# Editing a minibinder against a cyanobacterial DUF697 protein

The target is a DUF697 domain-containing protein from Cyanophyceae.

Target sequence: MAEVEAVARGLAELDEDDLTAQLGAVSQYVEANPEEVSVNSIEDIPVPRGAFDDLFKAGLNVFTSISPKAYNVLCSPIGGKGELAAELDKLMSAKTTEAAAKMTGLLTPVLVGSLGLPQSVAVVVGSLIVKKAAKGTSDYVCENWKANLSSAASSAESPHATESSANG

Starting minibinder: NSSSSSSSRAAYLKMNPAWKMIFRQAARRLRESGLSDEARDEEMEFALERLRRNGADDEIIEFARRRFERVKEEAARRR

Structure prediction before any mutation:
Amino acid sequence: MAEVEAVARGLAELDEDDLTAQLGAVSQYVEANPEEVSVNSIEDIPVPRGAFDDLFKAGLNVFTSISPKAYNVLCSPIGGKGELAAELDKLMSAKTTEAAAKMTGLLTPVLVGSLGLPQSVAVVVGSLIVKKAAKGTSDYVCENWKANLSSAASSAESPHATESSANG
Amino acid sequence: NSSSSSSSRAAYLKMNPAWKMIFRQAARRLRESGLSDEARDEEMEFALERLRRNGADDEIIEFARRRFERVKEEAARRR
């Protein structure tokens, strides 16, 4: 409960590249040590200089596999715009690492419960989702998240396609 | 009465969670056997750069550097 938010505070202050490498490290550790699944172990799993590039790539692969699935659970038109999404939007507007940690705390149970992720992986993935969404220009988490998933940004398939497809 | 080691513990306790994580991971890495002296130096400077990039001030960097040097010396003795 508060344990996830405490870990998320540290992750929220960590830069995005370090956080991505941490995801790679945590994912490999959990795979190799399935009985050690505590969120508290995240802080003890090293990202050494010699392994940084490999862990960063591993973390990206994990993130790109998970983030679209998480988006569909939280943000899809059928399942998506409820009370949780509105609360995330409110927290994002505060623009603080404390609010980012709370957002991660709200996402983590969804990632665990709906996608079956180990809690330590879910916390780091959630922290990355939040960090990337906070860099977007929309007041809505799901719009920023969708834009992040469409990194090429050359297409205009957003839910407001007529507005964002001004092809000019 | 006066205690620089007590001051050093106070600095550590004031570290934010990201700085603590970076510091703990690096100290653990510096203790590993099989690293060359050059590799240990590279790991130390990498960790200090990460701390700085994540907002650590000069007091925290100096504390971390002193602790990393002690860890490196201890590791060298175990060889």

Every structure and binding change here is a model's prediction for that variant, not a measurement.

## 1. What do Gln25 to His and Arg28 to Ser do?

On the binder's second helix, Gln25 hydrogen-bonds to target Gln22 and the Ile45 backbone, while Arg28 bonds to the Asp44 backbone.

Result: The variant ranks worse, and the model cannot place it confidently. The shorter replacements may miss those partners.

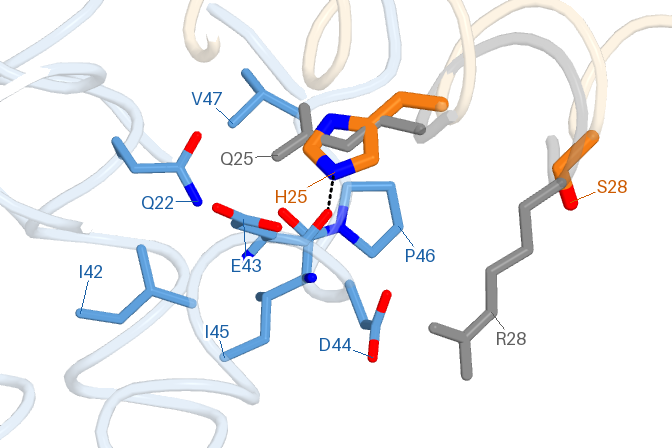
Gln25 to His and Arg28 to Ser near target Gln22, Asp44 and Ile45, with old side chains gray, new ones orange and target residues blue. Here and below, any dashes link polar atoms that lie close in one sampled model; the text counts only contacts that most of the models share.

## 2. How does Arg24 to Asn fare?

Arg24, on the same helix, forms salt bridges with target Glu43 and Asp44.

Result: The ranking is about level, and the starting design stays. Asn24 makes no lasting contact, but binder Arg28 gains a salt bridge to Asp44, perhaps compensating.

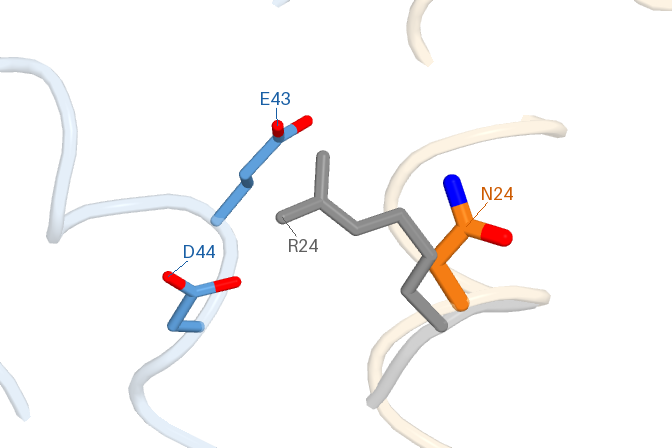
Arg24 to Asn beside target Glu43 and Asp44.

## 3. What about Arg28 to His with Asn54 to Glu?

Arg28 bonds to the target's Asp44 backbone. Asn54, on the third helix, touches target Leu14 and hydrogen-bonds to Asp18 and the Asp15 backbone.

Result: A predicted loss, with no reliable pose. Glutamate may be repelled by the two aspartates, though His28 could also contribute.

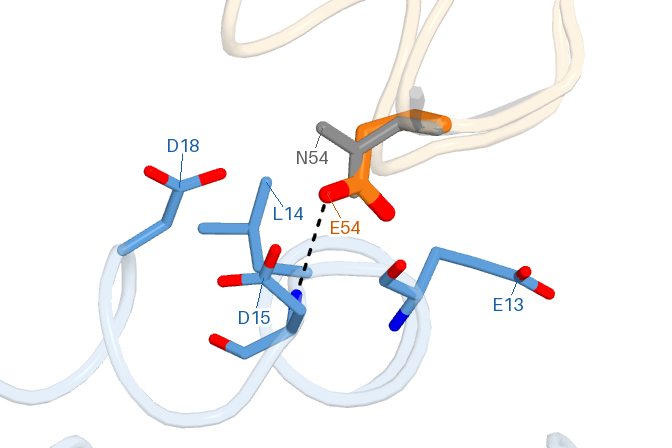
Asn54 to Glu near target Leu14, Asp15 and Asp18.

## 4. What follows from Asn16 to Gln?

Asn16, in the loop before the second helix, rests against target Glu13 and hydrogen-bonds to it.

Result: This variant ranks better and becomes the working design. Gln16 still touches Glu13 but loses the hydrogen bond, which binder Ala18's backbone now supplies. Binder Pro17 trades target Gly10 for Arg9 and Glu13. The benefit may come from this local resettling.

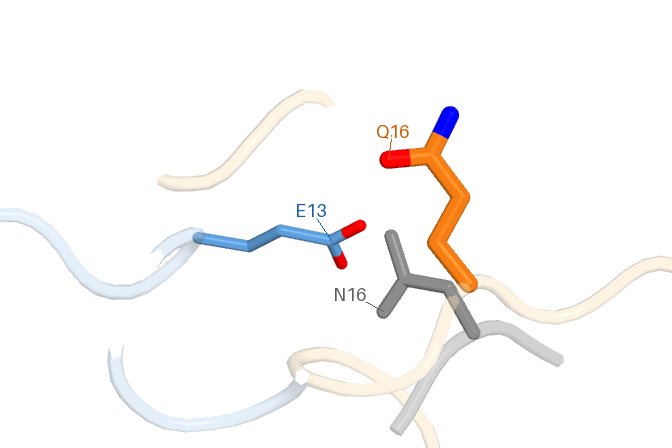
Asn16 to Gln beside target Glu13.

## 5. How do Arg24 to Asp and Glu42 to Asp compare?

Arg24 pairs with target Glu43, while Glu42, on the third helix, only grazes target Arg49.

Result: The pair is inferior by the score, and its placement is uncertain. Asp24 would face an acidic patch, making repulsion a plausible cause.

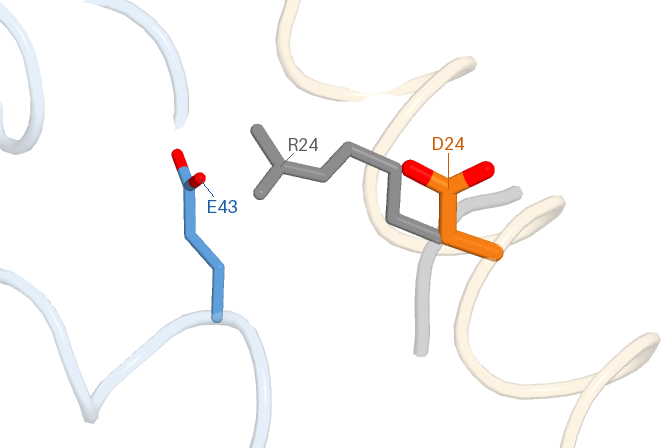
Arg24 to Asp beside target Glu43.

## 6. What happens with Phe46 to Val and Arg50 to Tyr?

On the third helix, Phe46 lies against target Pro48, Arg49 and Phe52. Arg50 forms a salt bridge with target Asp18.

Result: The variant is predicted to bind far more weakly, and no dependable pose emerges. Losing a broad aromatic surface, a charge pair or both could explain it.

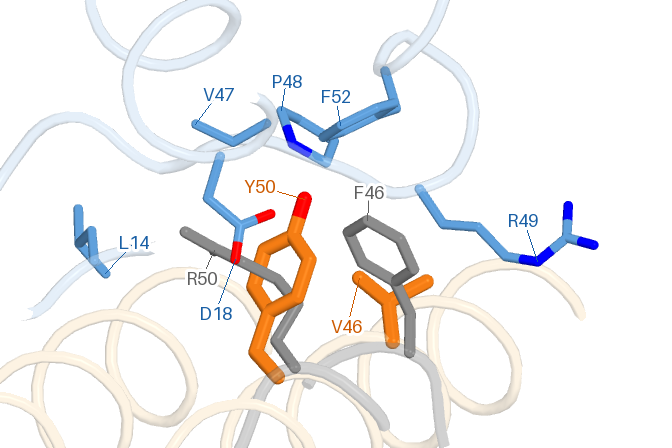
Phe46 to Val and Arg50 to Tyr, overlaid on the earlier pose, near target Asp18, Arg49 and Phe52.

## 7. And Arg29 to Val with Phe46 to Trp?

Arg29, on the second helix, touches target Pro46 and Pro48. Phe46 covers target Pro48, Arg49 and Phe52.

Result: A predicted gain, and both edits join the working design. Val29 retains Pro46, while Trp46 keeps the ring's contacts and adds a hydrogen bond to the target's Val47 backbone. A larger ring and a small nonpolar side chain plausibly suit this proline-rich loop, though their contributions are not separated.

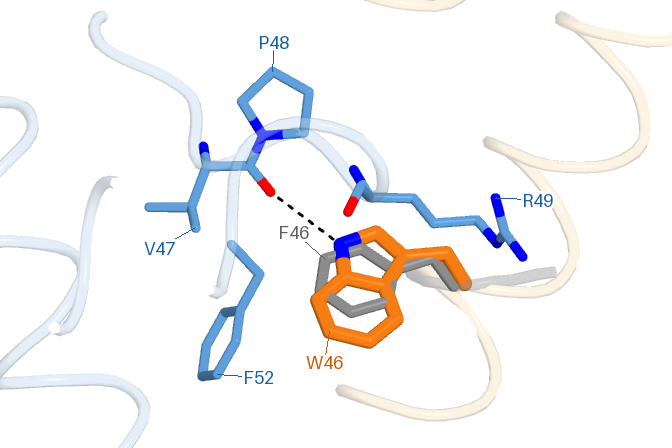
Phe46 to Trp among target Val47, Pro48, Arg49 and Phe52.

## 8. What does Arg24 to Asn do in this background?

In the working design, Arg24 bridges to target Glu43 and Asp44.

Result: This time the edit ranks worse. Asn24 only brushes Glu43, and no new contact offsets the lost bridges. The arginine's value apparently depends on the surrounding design.

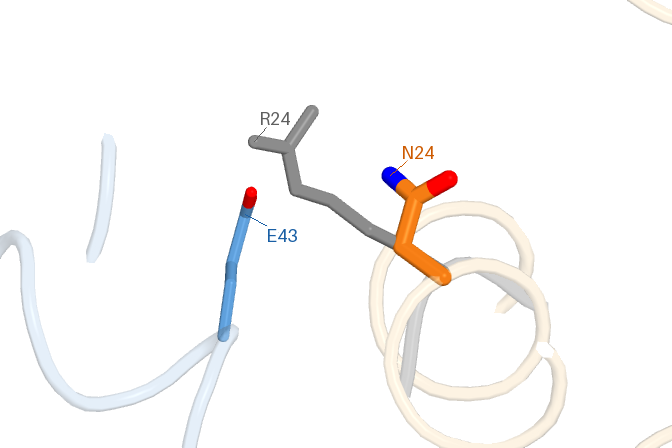
Arg24 to Asn near target Glu43, with the old binder overlaid on the new pose.

## 9. Where do Met21 to Asn and Gln25 to Leu lead?

Met21, on the second helix, nestles against target Gly10, Leu11, Ile42 and Glu43. Gln25 bonds to target Gln22 and the Ile42 and Ile45 backbones.

Result: The model finds binding far less likely and offers no trustworthy pose. Both swaps look mismatched: asparagine is polar for a largely greasy spot, and leucine's side chain cannot hydrogen-bond.

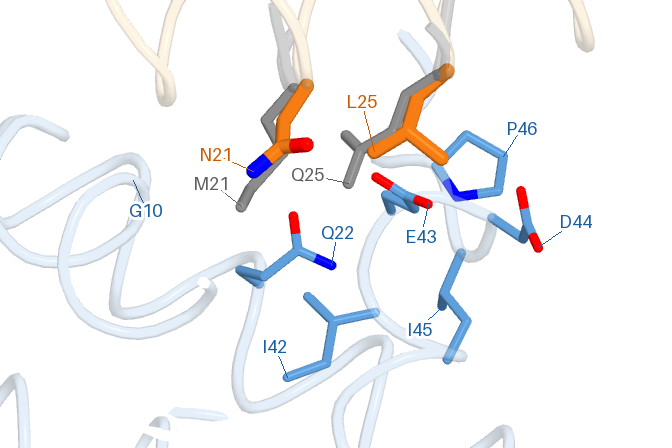
Met21 to Asn and Gln25 to Leu, overlaid on the earlier pose, near target Gly10, Gln22, Ile42 and Ile45.

## 10. How do Pro17 to Gly and Gln25 to Tyr fare?

Pro17, at the start of the second helix, touches target Arg9 and Glu13. Gln25 holds its three hydrogen-bond partners.

Result: A large predicted loss, without a settled pose. Glycine may loosen the helix, and tyrosine may fit glutamine's site poorly.

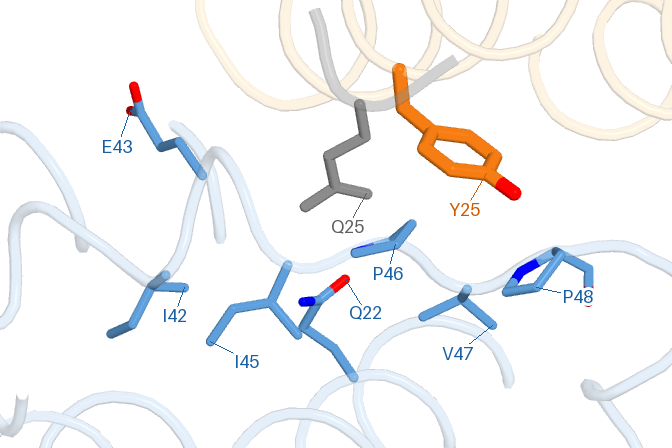
Gln25 to Tyr near target Gln22, Ile42 and Ile45.

## 11. What comes of Ser6 to Pro and Asn54 to Tyr?

Ser6, on the first helix, has no regular target contact. Asn54 meets target Leu14, Asp15 and Asp18.

Result: The variant ranks far better, and both edits carry forward. Tyr54 keeps asparagine's hydrogen bonds, adds another to Asp15 and spreads across Glu13, Leu14 and Asp18, while binder Ile22 leaves Leu14. A ring with a hydroxyl seems suited to leucine flanked by acids. Pro6 makes no lasting contact, so tyrosine is the likelier contributor, though it is never tested alone.

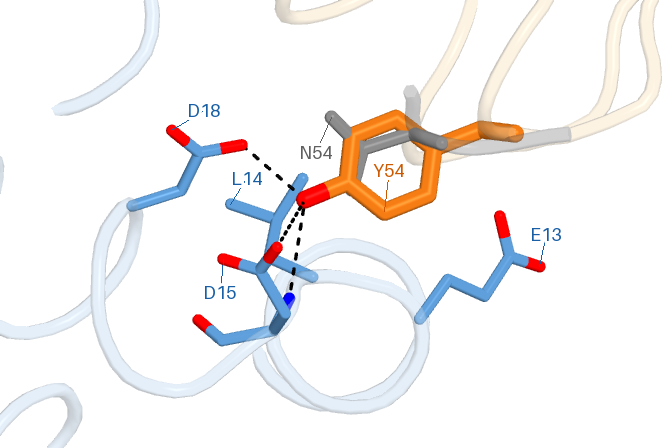
Asn54 to Tyr among target Glu13, Leu14, Asp15 and Asp18.

## 12. What about Gln25 to Glu and Arg28 to Trp?

Gln25 bonds to target Gln22 and the Ile42 and Ile45 backbones. Arg28 pairs with target Asp44 and touches Pro46.

Result: Predicted binding is much weaker. Glu25 keeps Gln22 but swaps both backbone bonds for one to Val47, probably because it cannot donate to carbonyls. Trp28 touches only Pro46. Binder Arg24 picks up Asp44, evidently without making up the loss.

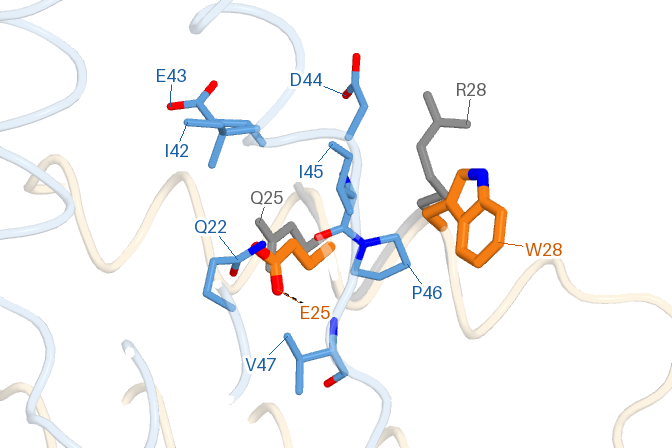
Gln25 to Glu and Arg28 to Trp near target Gln22, Asp44 and Pro46.

## 13. What do Glu38 to Arg and Ala39 to Glu change?

Both positions lie on the third helix, without steady target contacts.

Result: The ranking is essentially unchanged, and the working design stays. Neither new side chain engages the target, which likely explains the indifference.

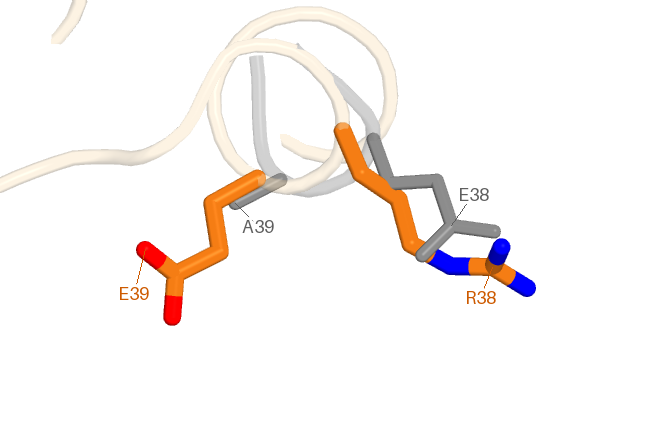
Glu38 to Arg and Ala39 to Glu, with no target residue near enough to draw.

## 14. What happens with Glu43 to Ile and Trp46 to Pro?

Binder Glu43 hydrogen-bonds to the target's Arg49 backbone. Trp46 lies across target Val47, Pro48, Arg49 and Phe52.

Result: The pair ranks far worse, with no confident placement. Proline removes the ring's broad surface and may distort the helix, while isoleucine cannot make glutamate's bond.

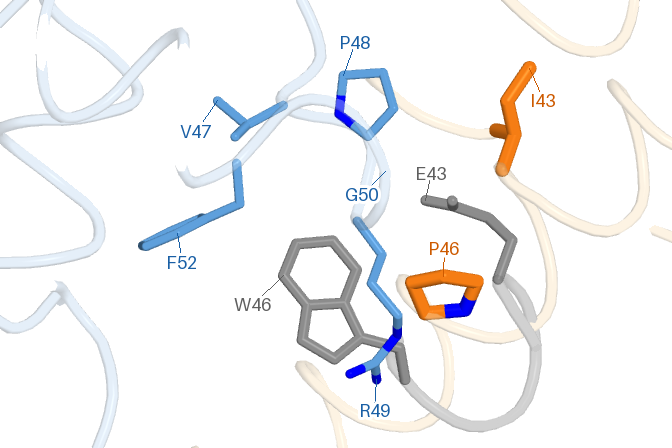
Glu43 to Ile and Trp46 to Pro near target Pro48, Arg49 and Phe52.

## 15. And Gln25 to Tyr with Glu42 to Trp?

Gln25 bonds to target Gln22 and the Ile42 and Ile45 backbones. Glu42 now forms a salt bridge with target Arg49.

Result: The variant is far inferior by the score. Tyr25 keeps the Gln22 and Ile42 bonds but loses the one to Ile45, and binder Met21 slips off Ile42. Trp42 touches Arg49 without pairing its charge. Any of these losses could matter.

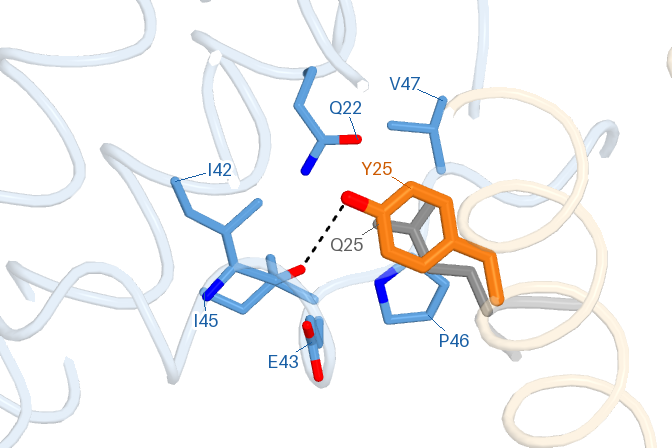
Gln25 to Tyr near target Gln22, Ile42 and Ile45.

## 16. How do Gln25 to Ile and Glu43 to Lys compare?

Gln25 has the same three hydrogen-bond partners, and binder Glu43 sits against target Pro48 and Arg49.

Result: Another large predicted loss, with an unresolved pose. Isoleucine gives up the side-chain hydrogen bonds, and lysine may be repelled by Arg49.

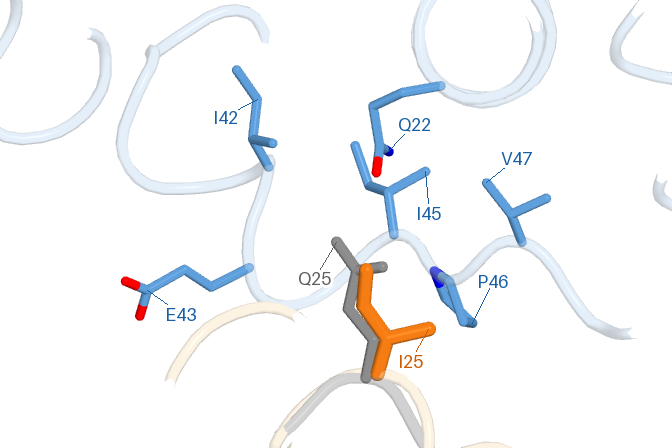
Gln25 to Ile, overlaid on the earlier pose, near target Gln22, Ile42 and Ile45.

## What the target wants

The best design is variant 11, which ranks far above the start and has a confidently predicted interface. It carries Ser6 to Pro, Asn16 to Gln, Arg29 to Val, Phe46 to Trp and Asn54 to Tyr.

Final sequence: NSSSSPSSRAAYLKMQPAWKMIFRQAARVLRESGLSDEARDEEMEWALERLRRYGADDEIIEFARRRFERVKEEAARRR

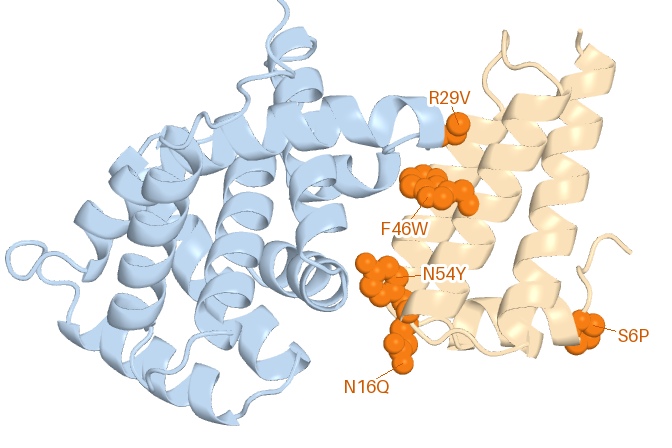
The final complex, with the target pale blue, the binder pale orange and side chains changed from the start as orange spheres.

On the binder's second helix, the predictions favor Gln25 for hydrogen bonds to target Gln22 and the Ile42 and Ile45 backbones. Every variant replacing it ranks lower, although each carries a second edit. Around it, nonpolar Met21 and Val29 cover target Leu11 and Pro46, and positive Arg24 and Arg28 meet target Glu43 and Asp44. In the preceding loop, glutamine is preferred to asparagine at position 16.

On the third helix, the best-ranked design uses aromatics: Trp46 against the target's Val47 to Phe52 stretch, and Tyr54 over Leu14 and its acidic neighbors. Binder Glu42 and Glu43 face target Arg49, while Arg50 and Arg53 pair with target Asp18.

The predictions argue against placing like charges together, shrinking the ring at binder position 46, or trading buried hydrogen bonds for bulk at position 25.